# Substitutions in a nanobody designed against ThiS

The target was ThiS, a thiamine biosynthesis protein from Alteromonadaceae. All structures and outcomes here were computed, and none was measured in an experiment.

Target sequence: MIPVFINGQALKVDENLNLQQVLLLATEPLQLDLANIAVAFNQHIVPKSQWSEQGCREGDQIDVFSAVAGG

Starting nanobody: QVQLQESGGGLVQPGGSLRLSCAASGRTDNIAAVSWFRQAPGKEREFVATANGGGTRIFYADSVQGRFTVSRDNAKNTVYLQMNSLKPEDTAVYYCAIYGRIDEYSSETYWGQGTQVTVSS

In silico complex, binder last:
């Protein structure tokens, strides 16, 4: 288990999970639609097509924000 | 508290098909996702596919896209990996993993013991 930071909040996750899997953990209880979010990984935007290729390391900073036009 | 049992592995010729099953028992009401991984001899474990708890989002590694399909039977708490057009490079031990949130700060992940898939002529 390693800590990653979702919008600044620590979440301990299995170190074998990729960014896609971590995002499912972060969003599933809130039932957020992953199609409507944007993600920065350590201050770099990661496109949805690359989420399953991006591994996580201890202390990674993941920023999730809505891409819905309501903003 | 969650028990996972993979099955369906075996020996198959190139171009063949197998369906893997991952049966879950115990407390399964807090699952965020179920995933398939594989590990070939001498290689690191690699991601194959994942499905969220609701089954509405399914994601595949590029190397299996279009050949592998994840499906679910909610009544049986079982996830399947249908593997078609198998290639020798698909040879590996296949693992399922179930993971979900405990609270805002922690998660848990359960791993199966693995099932061997061998693609060889």

Residues are numbered sequentially along each chain, not by an antibody scheme. In the starting model, the binder's CDR3 loop ran along a target strand, where Tyr105 and Ser107 formed backbone hydrogen bonds with target Lys12. Binder Tyr99 and Arg101 lay against Leu25 on a target helix, and binder Ser35 hydrogen-bonded to Gln21 of that helix. Framework residue Trp111 reached target Asp14 and Asn16. Each mutant was compared with the reference, meaning the best design so far.

1. The first mutant had valine in place of Ala32, histidine in place of Tyr99 and threonine in place of Tyr105. On the target, Ala32 had touched Glu28; Tyr99 had touched Leu17, Gln21 and Leu25; and Tyr105 had met Gln9 and Lys12. Predicted affinity increased, and this became the reference. Val32 additionally reached target Leu25, His99 gave up Gln21, and Thr105 kept only the backbone bond. Extra hydrophobic contact with the helix may have helped, although no substitution was isolated.

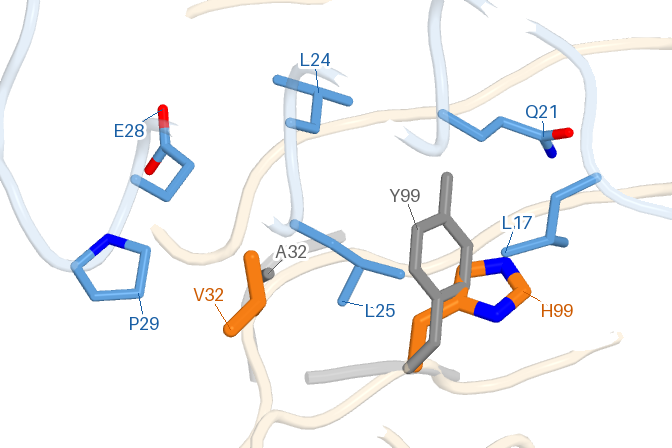
Histidine in place of Tyr99 and valine in place of Ala32 near target Leu25 and Glu28, with old side chains gray, new ones orange and target residues blue. Throughout, dashed lines are the polar contacts of just the one model drawn; the text counts only contacts that most of the models share.

2. In CDR3, serine went in place of Asp103, which had no lasting target contact, and tyrosine in place of Ser106, which grazed target Leu11 and Lys12. The pair ranked better and was kept. Ser103 only brushed Leu11, while Tyr106 rested against Lys12, plausibly because a ring offers a broad surface to lysine's long side chain.

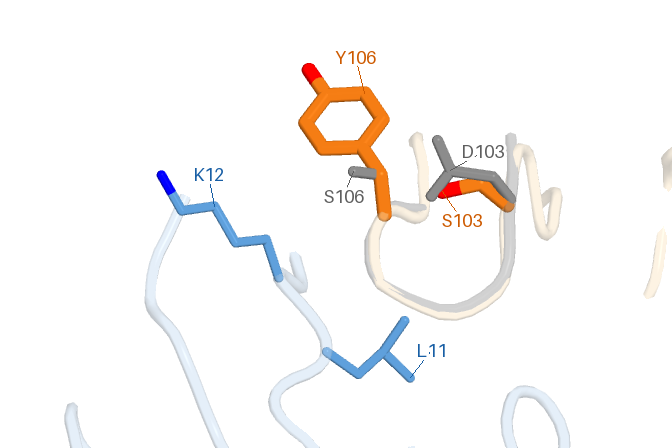
Tyrosine in place of Ser106 and serine in place of Asp103, beside target Leu11 and Lys12.

3. This mutant carried tyrosine in place of Thr105, a backbone partner of target Lys12, and glutamine in place of Thr109, which touched target Asp14. It ranked far worse and was dropped. No reliable binding arrangement emerged, so contacts could not explain the result.

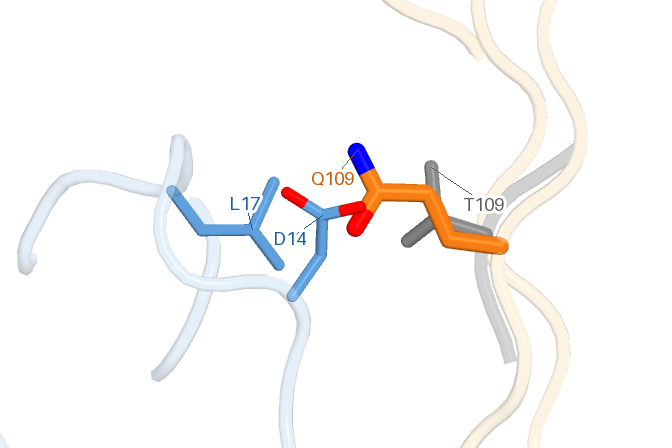
Glutamine in place of Thr109, overlaid on the reference pose near target Asp14 and Leu17.

4. Tyrosine in place of Thr105 was then tried alone, at the same backbone link to target Lys12. It was predicted to be neutral, and threonine stayed. The bond survived, as suits a contact that needs no particular side chain. The preceding loss therefore seemed to involve Gln109 or the combination.

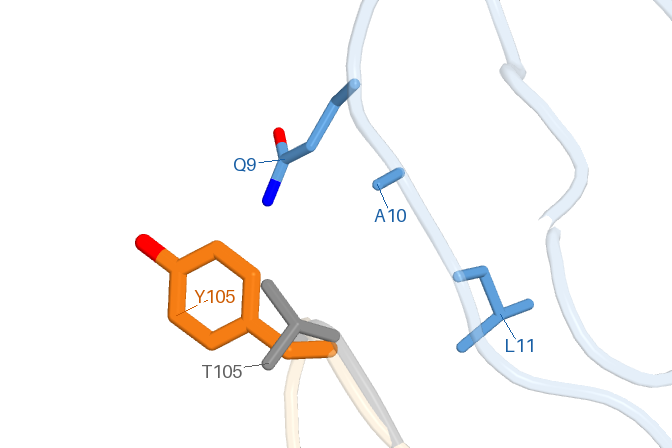
Tyrosine in place of Thr105, beside target Gln9, Ala10 and Leu11.

5. Asparagine in place of His99, tyrosine in place of Ser103 and methionine in place of Thr105 came together. The old residues had met target Leu25, Leu11 (faintly) and Lys12, respectively. This was a far poorer predicted binder and was discarded. It could not be placed with confidence, leaving the cause unclear.

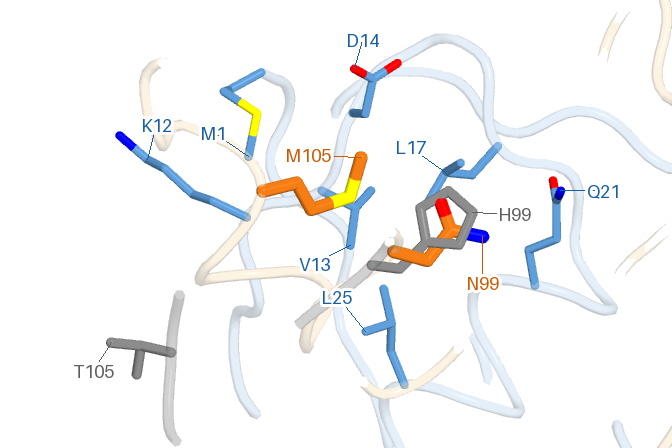
Asparagine in place of His99 and methionine in place of Thr105, overlaid on the reference pose with target Lys12 and Leu25.

6. Tryptophan went in place of both Ser107, which bonded to target Lys12 and touched Leu25, and Thr109, which lay against target Asp14. The pair was predicted to be strongly deleterious and was not kept. No dependable pose emerged; two bulky rings may have crowded CDR3 away from the strand.

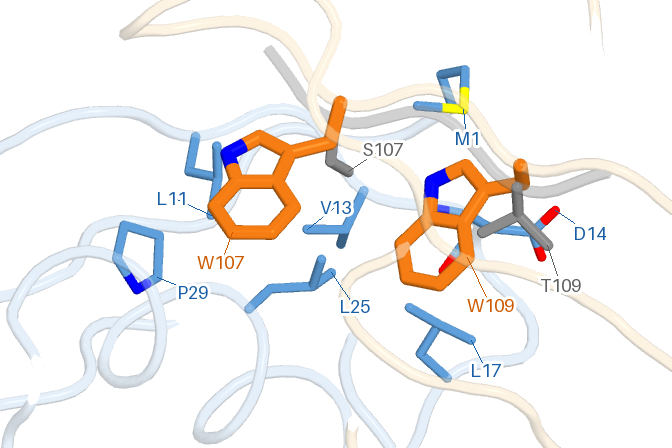
Tryptophan in place of Ser107 and Thr109, overlaid on the reference pose near target Leu11, Asp14 and Leu25.

7. Isoleucine in place of Ala33, a CDR1 neighbor of target Leu24, accompanied glutamine in place of Thr109, next to target Asp14. Predicted affinity increased, and both were carried forward. Ile33 spanned target Gln21 and Leu24, Gln109 retained Asp14, and binder His99 gained a hydrogen bond to that aspartate. Binder Arg57 also formed a salt bridge with target Glu28. Fuller packing on the helix may have contributed, and glutamine was evidently tolerable in this setting.

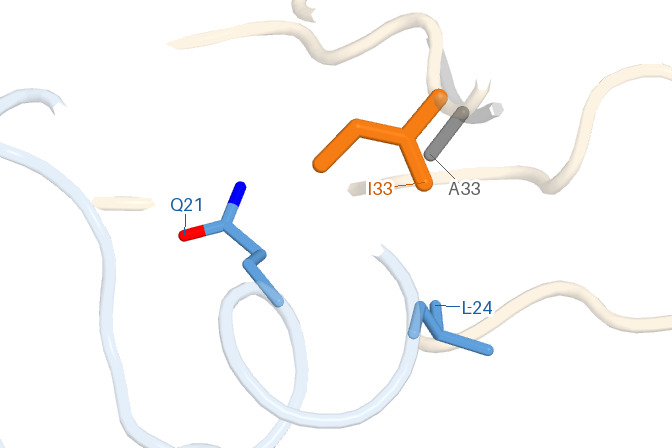
Isoleucine in place of Ala33, beside target Gln21 and Leu24.

8. The next mutant had isoleucine in place of Phe59, asparagine in place of Tyr106 and arginine in place of Ser107. Phe59 had covered target Gln20 and Leu24, while the other two held target Lys12. It ranked far worse, and the reference stood. Its placement was uncertain, though crowding at binder position 107 was again a possible cause.

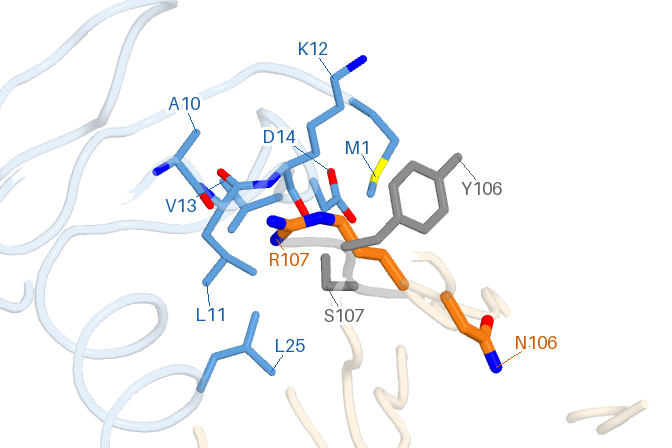
Arginine in place of Ser107 and asparagine in place of Tyr106, overlaid on the reference pose near target Leu11 and Lys12.

9. Leucine in place of Ser35, which hydrogen-bonded to target Gln21, was paired with tryptophan in place of Phe59, which touched target Gln20 and Leu24. They were predicted to destabilize the complex greatly and were dropped. There was no trustworthy pose to inspect. Leucine's side chain cannot hydrogen-bond, but added bulk at either site could also have been responsible.

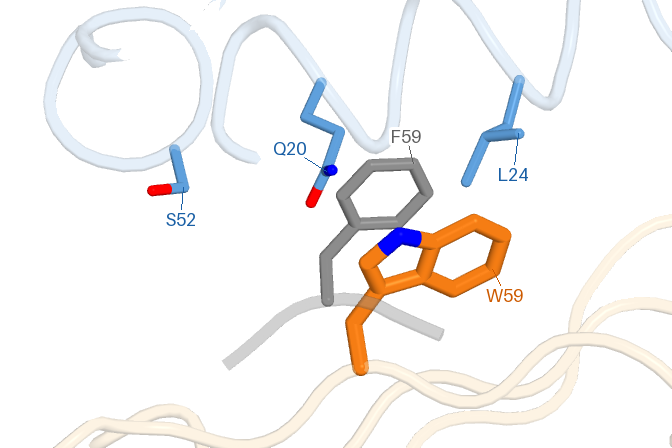
Tryptophan in place of Phe59, near target Gln20, Leu24 and Ser52.

10. This mutant combined leucine in place of Val32, valine in place of Arg101 and alanine in place of Ser107. All three old residues had touched target Leu25; Arg101 also met Leu11 and bonded to the backbone of Leu25 and Ala26. Predicted affinity decreased, so none was kept. Leu32 preserved its contacts, Val101 retained only Leu25, and Ala107 touched target Val13 but lost serine's side-chain bond to Lys12. Losses at either CDR3 position might have mattered.

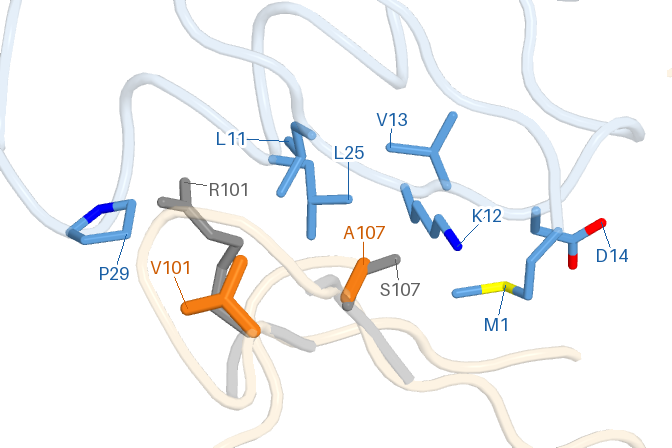
Alanine in place of Ser107 and valine in place of Arg101, near target Leu11, Lys12 and Leu25.

11. In CDR2, histidine went in place of Asn52, a hydrogen-bond partner of target Glu28. The mutant ranked worse and was set aside. His52 still bonded to Glu28 and touched target Leu24, but binder Arg57 lost its salt bridge to Glu28. The larger ring may have disturbed this polar cluster.

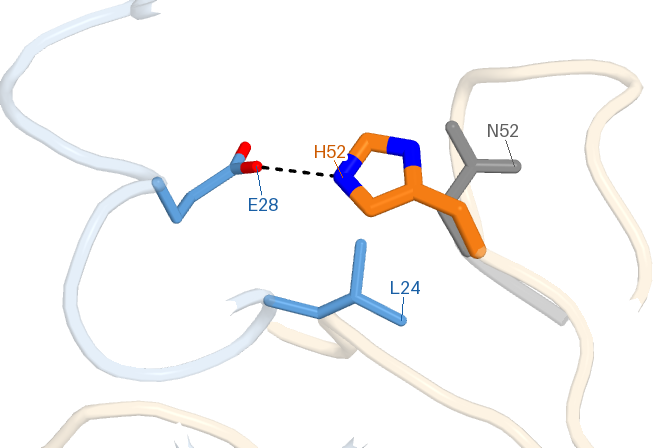
Histidine in place of Asn52, beside target Leu24 and Glu28.

12. Serine was tried in place of Arg57, which formed salt bridges with target Glu28 and Asp33. This was predicted to be deleterious, and arginine stayed. Ser57 merely grazed target Leu24, and binder Asn52 also lost Glu28. That acidic patch probably favored a long, positively charged partner.

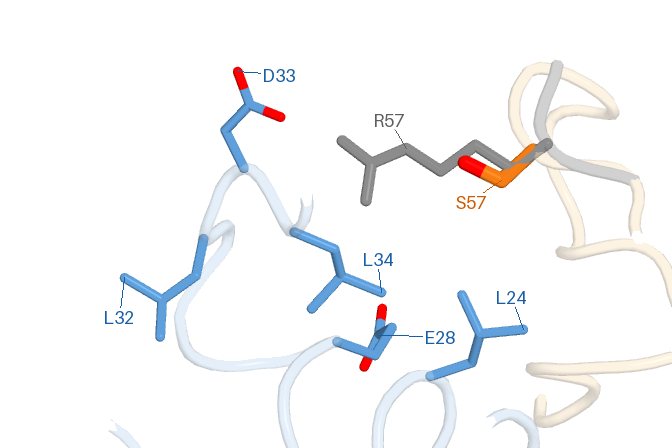
Serine in place of Arg57, near target Leu24, Glu28 and Asp33.

13. Isoleucine went in place of Arg101, which touched target Leu11 and Leu25 and bonded to the helix backbone. Predicted affinity was essentially unchanged, and the reference remained. Ile101 kept both leucine contacts without the hydrogen bonds, suggesting that nonpolar reach mattered more here than charge. The shorter valine in mutant 10 had missed Leu11.

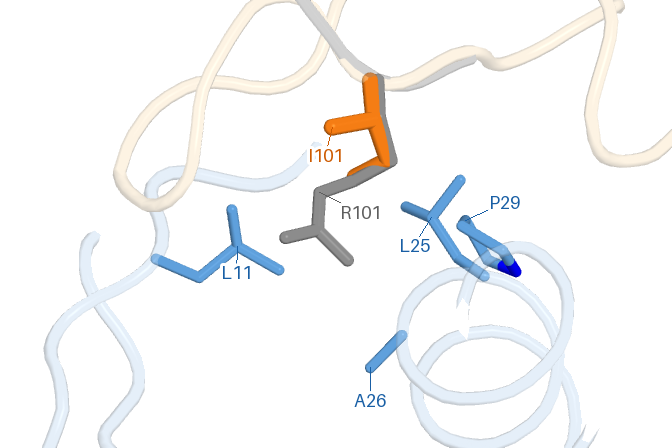
Isoleucine in place of Arg101, near target Leu11, Leu25 and Ala26.

14. Leucine in place of Asn52, which bonded to target Glu28, came with glycine in place of Ser103, which skimmed target Leu11. The result was a far poorer predicted binder and was discarded. Leu52 touched only target Leu24, Gly103 made no stable contact, and binder Arg57 again lost Glu28. Disruption of the polar cluster was a likely cause, though glycine may also have loosened CDR3.

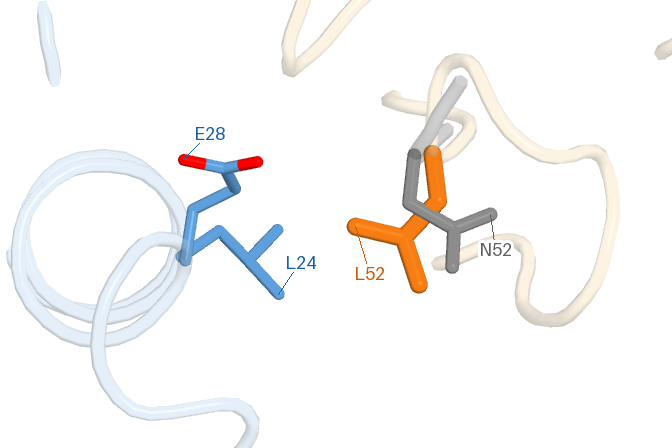
Leucine in place of Asn52, beside target Leu24 and Glu28.

15. Leucine went in place of both Ile33, which lay on target Gln21 and Leu24, and Ser103, in glancing contact with target Leu11. Predicted affinity decreased sharply, and neither was retained. Leu33 kept the same partners, Leu103 had no persistent one, and binder Val32 lost target Pro29. These modest changes did not explain so large a drop.

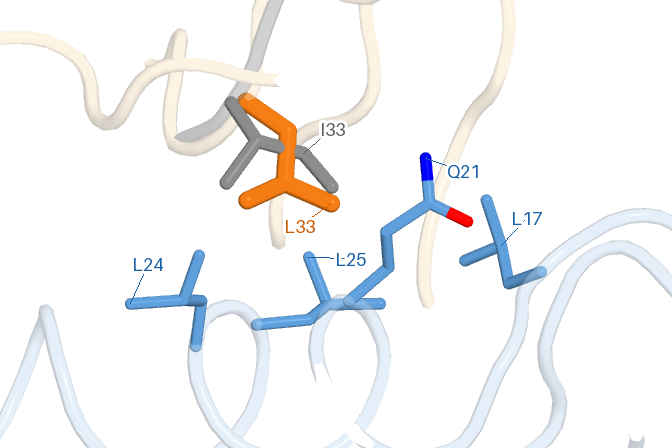
Leucine in place of Ile33, near target Gln21, Leu24 and Leu25.

16. Threonine was tried in place of Ser107, which bonded to the backbone of target Lys12 and touched Leu25. It was predicted to stabilize the complex and was kept. Thr107 preserved the Lys12 bonds and leaned on target Leu11, while binder Ile33 and His99 gained contact with Leu25 and Arg101 lost it. The added methyl group probably improved packing without sacrificing the hydroxyl.

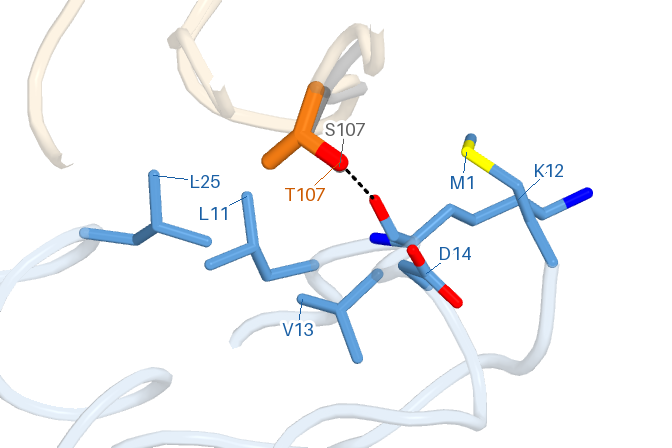
Threonine in place of Ser107, near target Leu11, Lys12 and Leu25.

Mutant 16 was the best design overall and ranked far better than the start, although its predicted interface was only moderately confident. It carried Val32, Ile33, His99, Ser103, Thr105, Tyr106, Thr107 and Gln109 as its substitutions.

Final nanobody: QVQLQESGGGLVQPGGSLRLSCAASGRTDNIVIVSWFRQAPGKEREFVATANGGGTRIFYADSVQGRFTVSRDNAKNTVYLQMNSLKPEDTAVYYCAIHGRISETYTEQYWGQGTQVTVSS

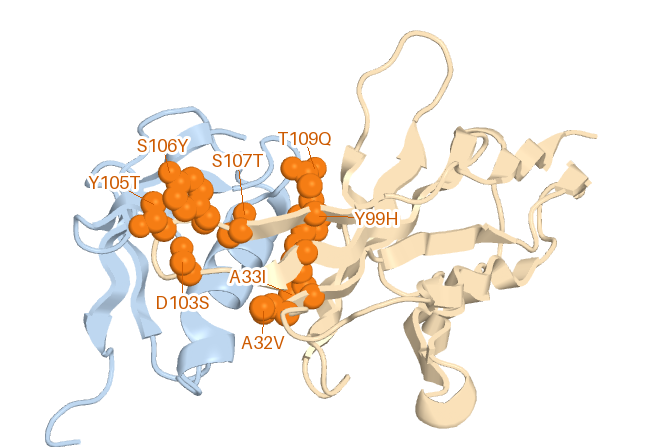
The whole final complex, with the target pale blue, the binder pale orange and side chains that differ from the start as orange spheres.

The predictions favored a binder that paired its CDR3 backbone with the target strand at Lys12, using a small hydroxyl-bearing residue at position 107, preferably threonine, and perhaps an aromatic one at 106. The target helix around Leu24 and Leu25 appeared to suit branched hydrophobic residues at binder positions 32 and 33, with enough nonpolar length at 101 to reach target Leu11. Target Glu28 and Asp33 favored a compact hydrogen-bonding residue at binder position 52 and a positive charge at 57.

The clearest changes to avoid were those that broke up the binder's Asn52 and Arg57 pair. Bulky residues at 107 and loss of the Ser35 hydroxyl also looked unfavorable, though that evidence came only from mutants with several substitutions.